# Interface edits in a minibinder against a beta-hydroxyacid dehydrogenase

The target was a 3-hydroxyisobutyrate dehydrogenase-like beta-hydroxyacid dehydrogenase from Actinomadura luteofluorescens.

Target sequence: MIQQLSPAPVTVLGMGPMGRAIASAFLAAGHPTTVWNRTADKANELLARGAVWAGSPLAALDAGELVIVCVIDANAVDAIFDRALAESGRSRLPGTRLVNLTSEGPGRTRELAARADELGVLYLDGSIMTPAAAIGTEATRILYSGPVVLFDRHRHTPAALGGAAVHLGDDPGRAASFHIVHALEEAGVSPAVTQAAKNTVDAAVSAGHEGDSAARLAEFLGRGHTNRDPQAAG

Starting binder sequence: SKEKRKEVAEATDKLFPYLRNPGKFDKKAFDDEMDKQLKGFSPDDILDVLFLLLKKLKEYYKKRGMPFFPLSN

Modelled complex:
């Protein structure tokens, strides 16, 4: 098996437990890794391991060939954009390639993606389906949606995140939609709520037609644990 | 959109009390409140409410030392 050791520089913004796990995986795989967080003390262990601190959000967005964002919510992502624009004195951030791994709902995600487009930022959305402890191992599962060209590039670089990744099409909110359905099923909160979420996602998949996303999702989740019956898993 | 985000947050706040005490879950009351609060919401807005409910539940259980739900952060 050929290991793709692409030491392309990466940036990770957000040093919560998941963001630190992501940055740690990139460092362990030998990527030049720049990190940033609103408060610097959470990055100290990573800096001791050779990560480079970005002095500001703008510097962070400019540092990596690929920029990973994993912060508390979409408002924190907006704040990063706001601060970078203020620092630059410009109205756009062209050339930024951003993968947002922040947990968020699909409606808010689509709003973020639309803003990124206005700013000239290439935006790929990702939903991490596994705990932070799995990052860097074969147990990692990440669903992506958005520009396929950014996903293809991401596929080679984030081998460090491990496990399997699935691209669910160009609609930037689709991964978040599937993530919510899966999370509701796993939590067992309410059958009515879960069914409403499934109906909503199924309607979006049917309207899209391309790439039979429901079947691919069932296959992806089945790799972790398949019941040998891929009935509409979506 | 700022108005819709406020509506999503308000619906979430109205629905969350029904979920934070699993042993006291009243399915009919919750379903009735969902129908009331989510009336007229788009599918995306409904899913945003559900996301926020899970996020609040995760934080609630984390503070009480209870099992962790599968949302990242």

All structures were predicted, and every outcome was derived from them without measurement.

## 1. F69P

The first candidate changed binder loop residue F69, which rested against target A187, to proline. Predicted binding improved, and this candidate became the template.

P69 kept that contact while the pose shifted: binder I46 and L47 reached target T200 and V201, respectively, and binder M34 and L50 left target V193. Proline may have stiffened the loop in a useful shape.

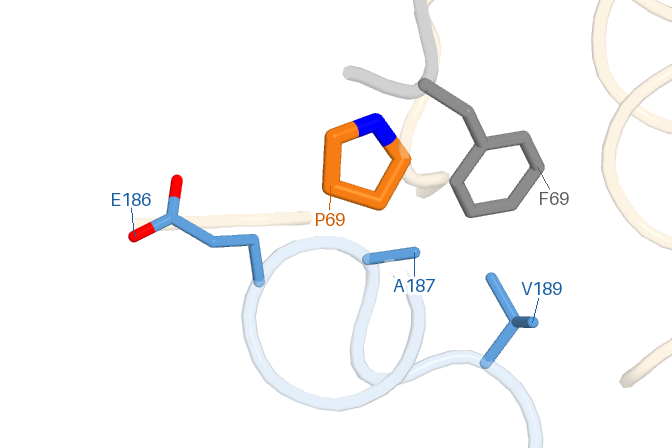
F69P near target E186, A187 and V189, with the old binder overlaid on the new pose (old side chain gray, new orange, target residues blue). Each close-up shows one of several predicted models, with close polar atoms joined by dashes; the discussion ignores those that don't recur across predictions.

## 2. F51Y

F51Y added a hydroxyl to a ring in binder helix 3 that lay against target S103, E104, G105 and I180. The candidate was inferior by the score and was dropped.

Y51 preserved those contacts and hydrogen-bonded to the target S103 backbone. That bond may not have repaid the cost of removing water from the hydroxyl.

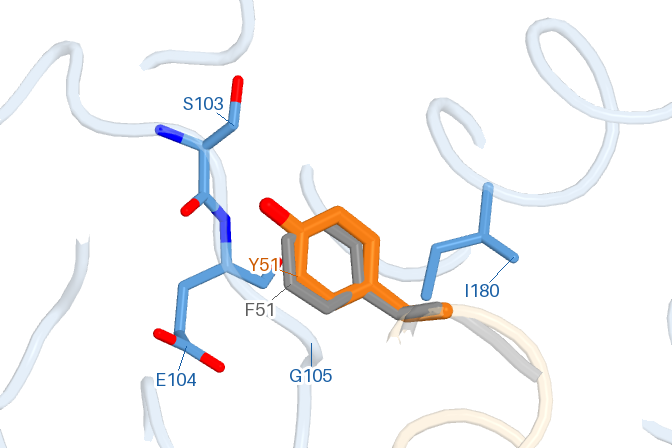
F51Y beside target S103, E104, G105 and I180.

## 3. R5K

In binder helix 1, lysine replaced R5, which touched target R108 and formed a salt bridge with target E111. Predicted binding was sharply reduced, and the template stood.

The binder could no longer be placed reliably. Since the charge was conserved, arginine's reach or hydrogen-bonding geometry may have mattered.

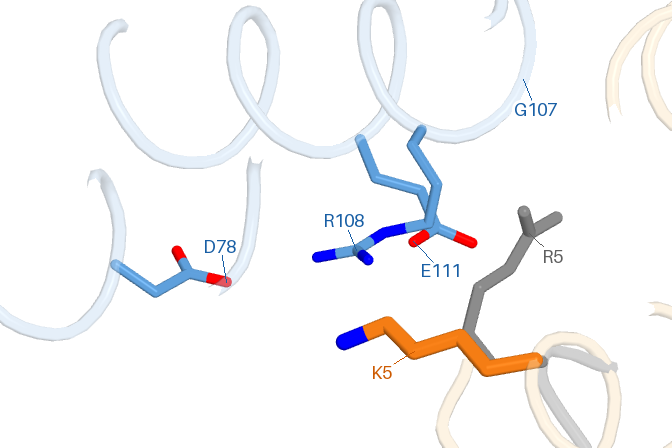
R5K with target D78, G107, R108 and E111.

## 4. S1A

S1A altered the binder's first residue, whose backbone hydrogen-bonded to target E111. Predicted binding was essentially unchanged, and S1 was retained.

A1 only grazed target E111, suggesting that this terminal contact contributed little.

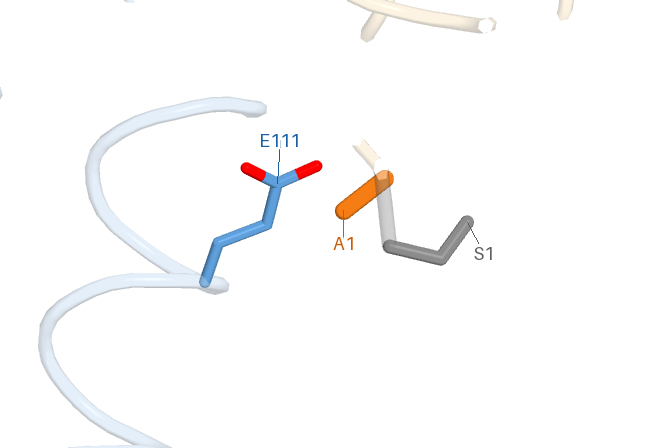
S1A near target E111.

## 5. D48Y and P69E

This candidate combined D48Y with P69E. Binder D48 had contacted target G105 and G107 and hydrogen-bonded to the target backbone at G107 and R108, while binder P69 touched target A187. The modelled interface deteriorated severely, and both edits were discarded.

No dependable pose emerged. Tyrosine probably could not reproduce aspartate's close fit to the backbone, but the loss of proline could also have been responsible.

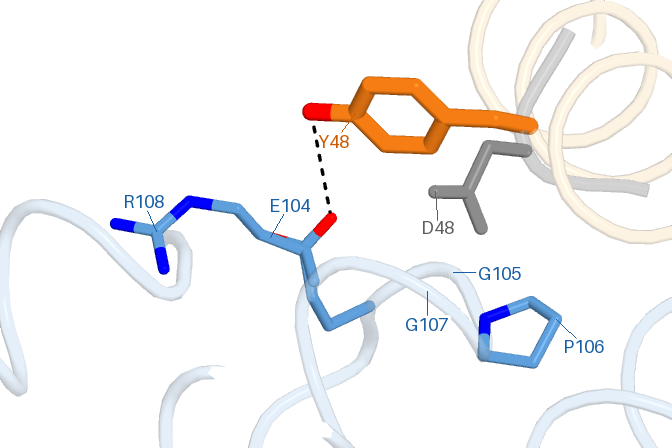
D48Y alongside target E104 to R108.

## 6. F25I

Isoleucine replaced binder loop residue F25, which made only marginal contact with target S190. By the score, the candidate was about level with the template, which was kept.

I25 found no lasting partner. Binder L50 regained target V193, while binder contacts from I46 to target T200 and from L47 to target S177 lapsed. The ring apparently added little at this stage.

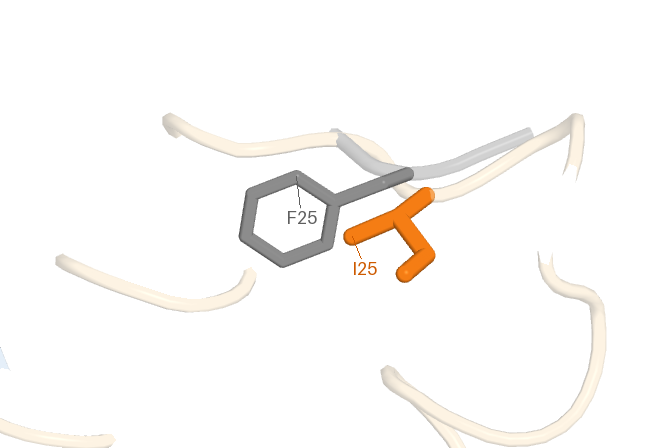
F25I with the old binder overlaid on the new pose and no target residue near enough to draw.

## 7. L50F

L50F enlarged a binder helix 3 side chain that touched target A197. The modelled interface improved, and the edit was carried forward.

F50 spanned target V193, A196 and A197, and binder F30 reached target A192. The ring probably covered this nonpolar helix face more fully, with the small alanines leaving it room.

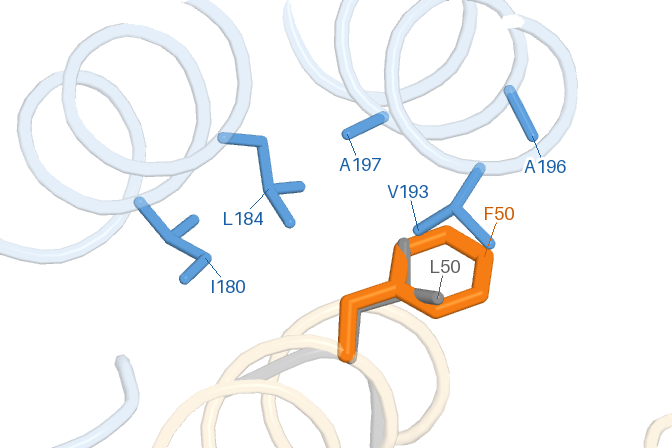
L50F among target I180, L184, V193, A196 and A197.

## 8. L47F and K55R

L47F and K55R were made together in binder helix 3. L47 had nestled among target P106, S177, I180, A197, T200 and V201, while K55 brushed target I72 and D73. The pair proved far inferior by the score and was rejected.

F47 added target V181 and R55 hydrogen-bonded to the target I72 backbone, while binder F68 lost target V189. The ring may have crowded its pocket, although neither edit was tested alone.

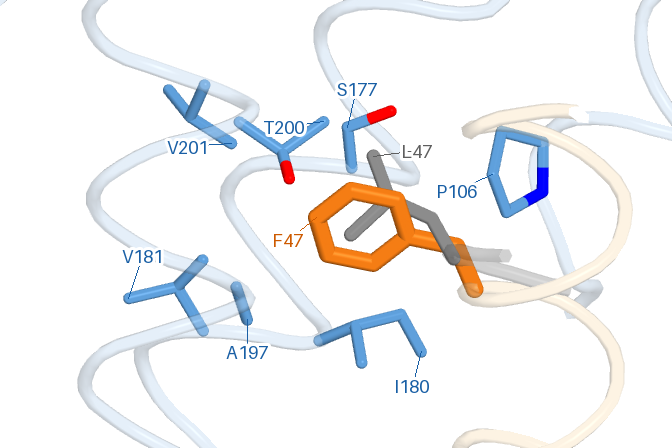
L47F amid target P106, S177, I180, V181, A197, T200 and V201.

## 9. R5Q

R5Q neutralized binder R5, by then only loosely touching target R108 and E111. Predicted binding was reduced, so arginine stayed.

Q5 lay against target R108 and hydrogen-bonded to target E111, while binder F30 lost target A192. These contacts did not clearly explain the preference for arginine.

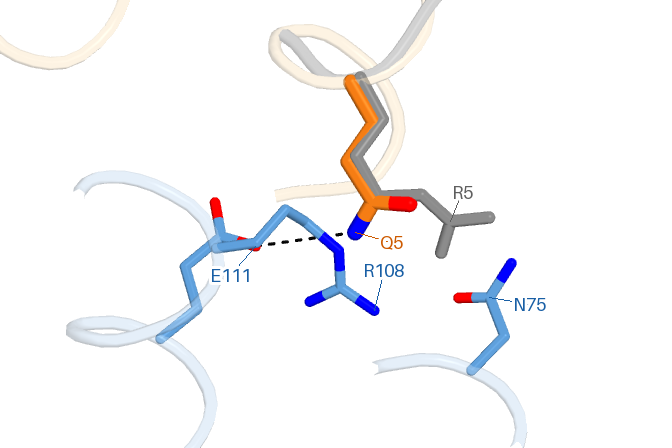
R5Q near target N75, R108 and E111.

## 10. P69W

Tryptophan replaced binder P69, which sat against target A187. The modelled interface deteriorated, and the template kept proline.

Despite its size, W69 scarcely reached target A187. With both aromatic residues inferior to proline, loop shape seemed more important here than nonpolar area.

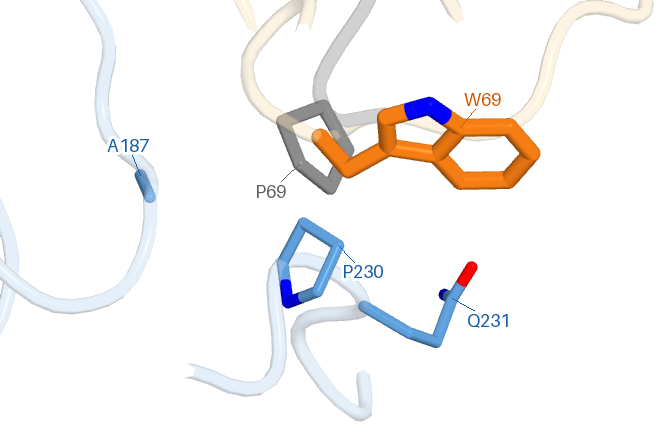
P69W with target A187, P230 and Q231.

## 11. K58Q and Y61R

K58Q and Y61R changed two binder helix 3 residues that lacked consistent target contacts. Predicted binding improved greatly, and both edits entered the template.

Q58 remained unengaged, whereas R61 lay against target A187 and hydrogen-bonded to its backbone. Binder L19 gained target V189 and binder F25 gained target S190 and A192, although binder S1, F30 and L47 gave up contacts. Arginine plausibly suited an exposed carbonyl at the end of the target helix, but its contribution could not be separated from that of K58Q.

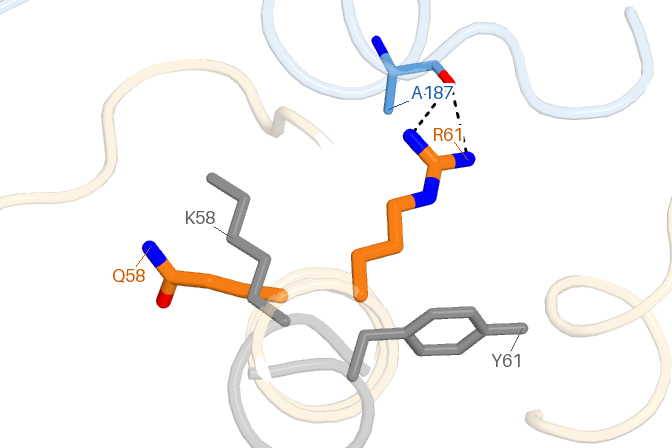
Y61R and K58Q, shown with target A187.

## 12. S72N

Asparagine replaced binder loop residue S72, which hydrogen-bonded to target S103 through both backbone and side chain. Predicted binding showed no clear change, and serine remained.

N72 only skimmed target M18 and S103, so the serine's bonds appeared dispensable.

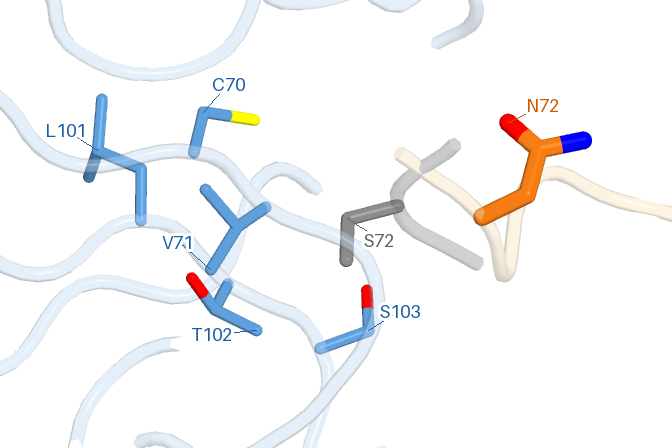
S72N near target C70, V71, L101, T102 and S103.

## 13. L47V

L47V shortened the binder side chain seated among target P106, S177, T200 and V201. By the score it was inferior, and it was not adopted.

V47 kept those partners and added target I180. However, neighbouring binder D48 exchanged target G105 and G107 for P106 and lost its bond to the target R108 backbone. Leucine's size and shape may have held D48 in position.

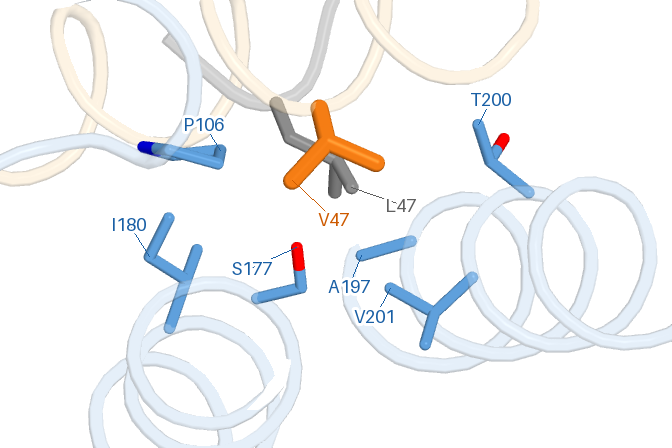
L47V among target P106, S177, I180, A197, T200 and V201.

## 14. K27E and F51Y

This candidate paired K27E with F51Y. Binder K27, in helix 2, had touched target A192, and binder F51 still covered target S103 to G105 and I180. Predicted binding was about the same, leaving the template in place.

Both positions kept their partners, and Y51 hydrogen-bonded to the backbone and side chain of target S103, while binder S72 lost bonds to that residue. The exchange may have brought no net benefit. Either K27E or the newer template could explain the difference from candidate 2.

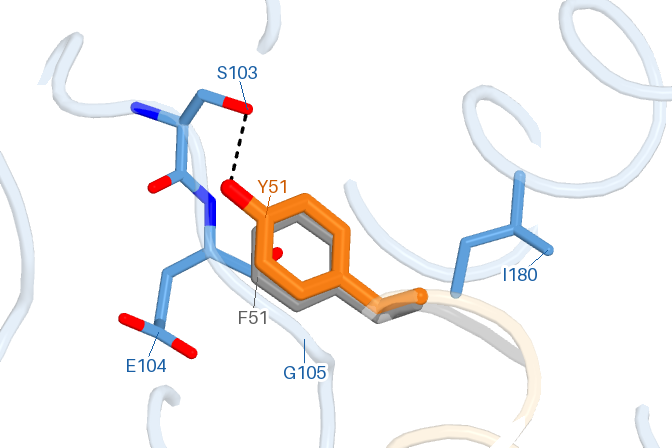
F51Y against target S103, E104, G105 and I180.

## 15. F25Y

F25Y added a hydroxyl to binder F25, which now rested on target S190, A192 and V193. The modelled interface deteriorated, and the edit was dropped.

Y25 made only glancing contact with target V189, S190 and P191, and binder L19 lost target V193. Although isoleucine had been tolerated when this position was barely engaged, the largely nonpolar site it now occupied may have disfavored a hydroxyl.

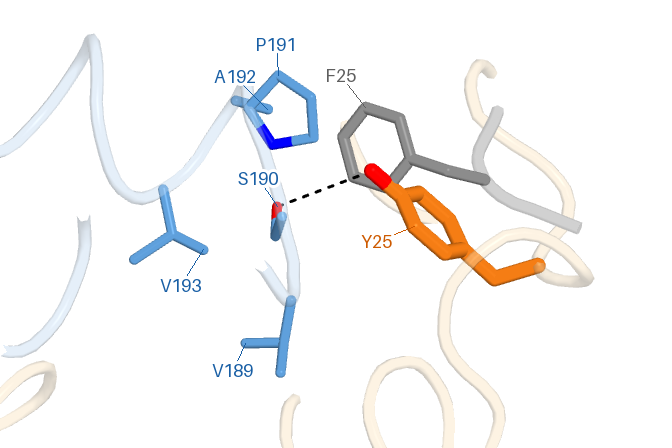
F25Y beside target V189 to V193.

## Final design and target preferences

Candidate 11 was the best overall. It carried L50F, K58Q, Y61R and F69P and was far superior to the starting design by the score.

Final binder sequence: SKEKRKEVAEATDKLFPYLRNPGKFDKKAFDDEMDKQLKGFSPDDILDVFFLLLKKLQEYRKKRGMPFPPLSN

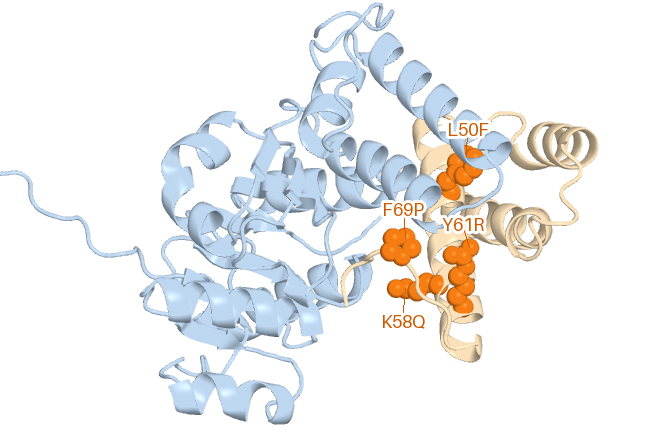
The final complex, with the target pale blue, the binder pale orange and side chains that differ from the start as orange spheres.

The predictions favored a nonpolar core on binder helix 3: leucine at 47 between target P106 and V201, phenylalanine at 50 over target V193 to A197, and phenylalanine at 51 along target S103 to G105. Binder D48 supplied a short acidic side chain for the target backbone at G107 and R108. Binder L54, against target I180 to L184, and binder D44, salt-bridged to target R110, also took part but were never varied.

Around this core, the predictions favored binder R5, F25 and P69, and R61 together with Q58. They disfavored valine at binder position 47, lysine or glutamine at 5, aromatic residues at 69, tyrosine introduced alone at 25 or 51, and the pairs D48Y with P69E and L47F with K55R. Side chains that fitted the local surface appeared to matter more for predicted binding than extra hydrogen bonds or bulk alone.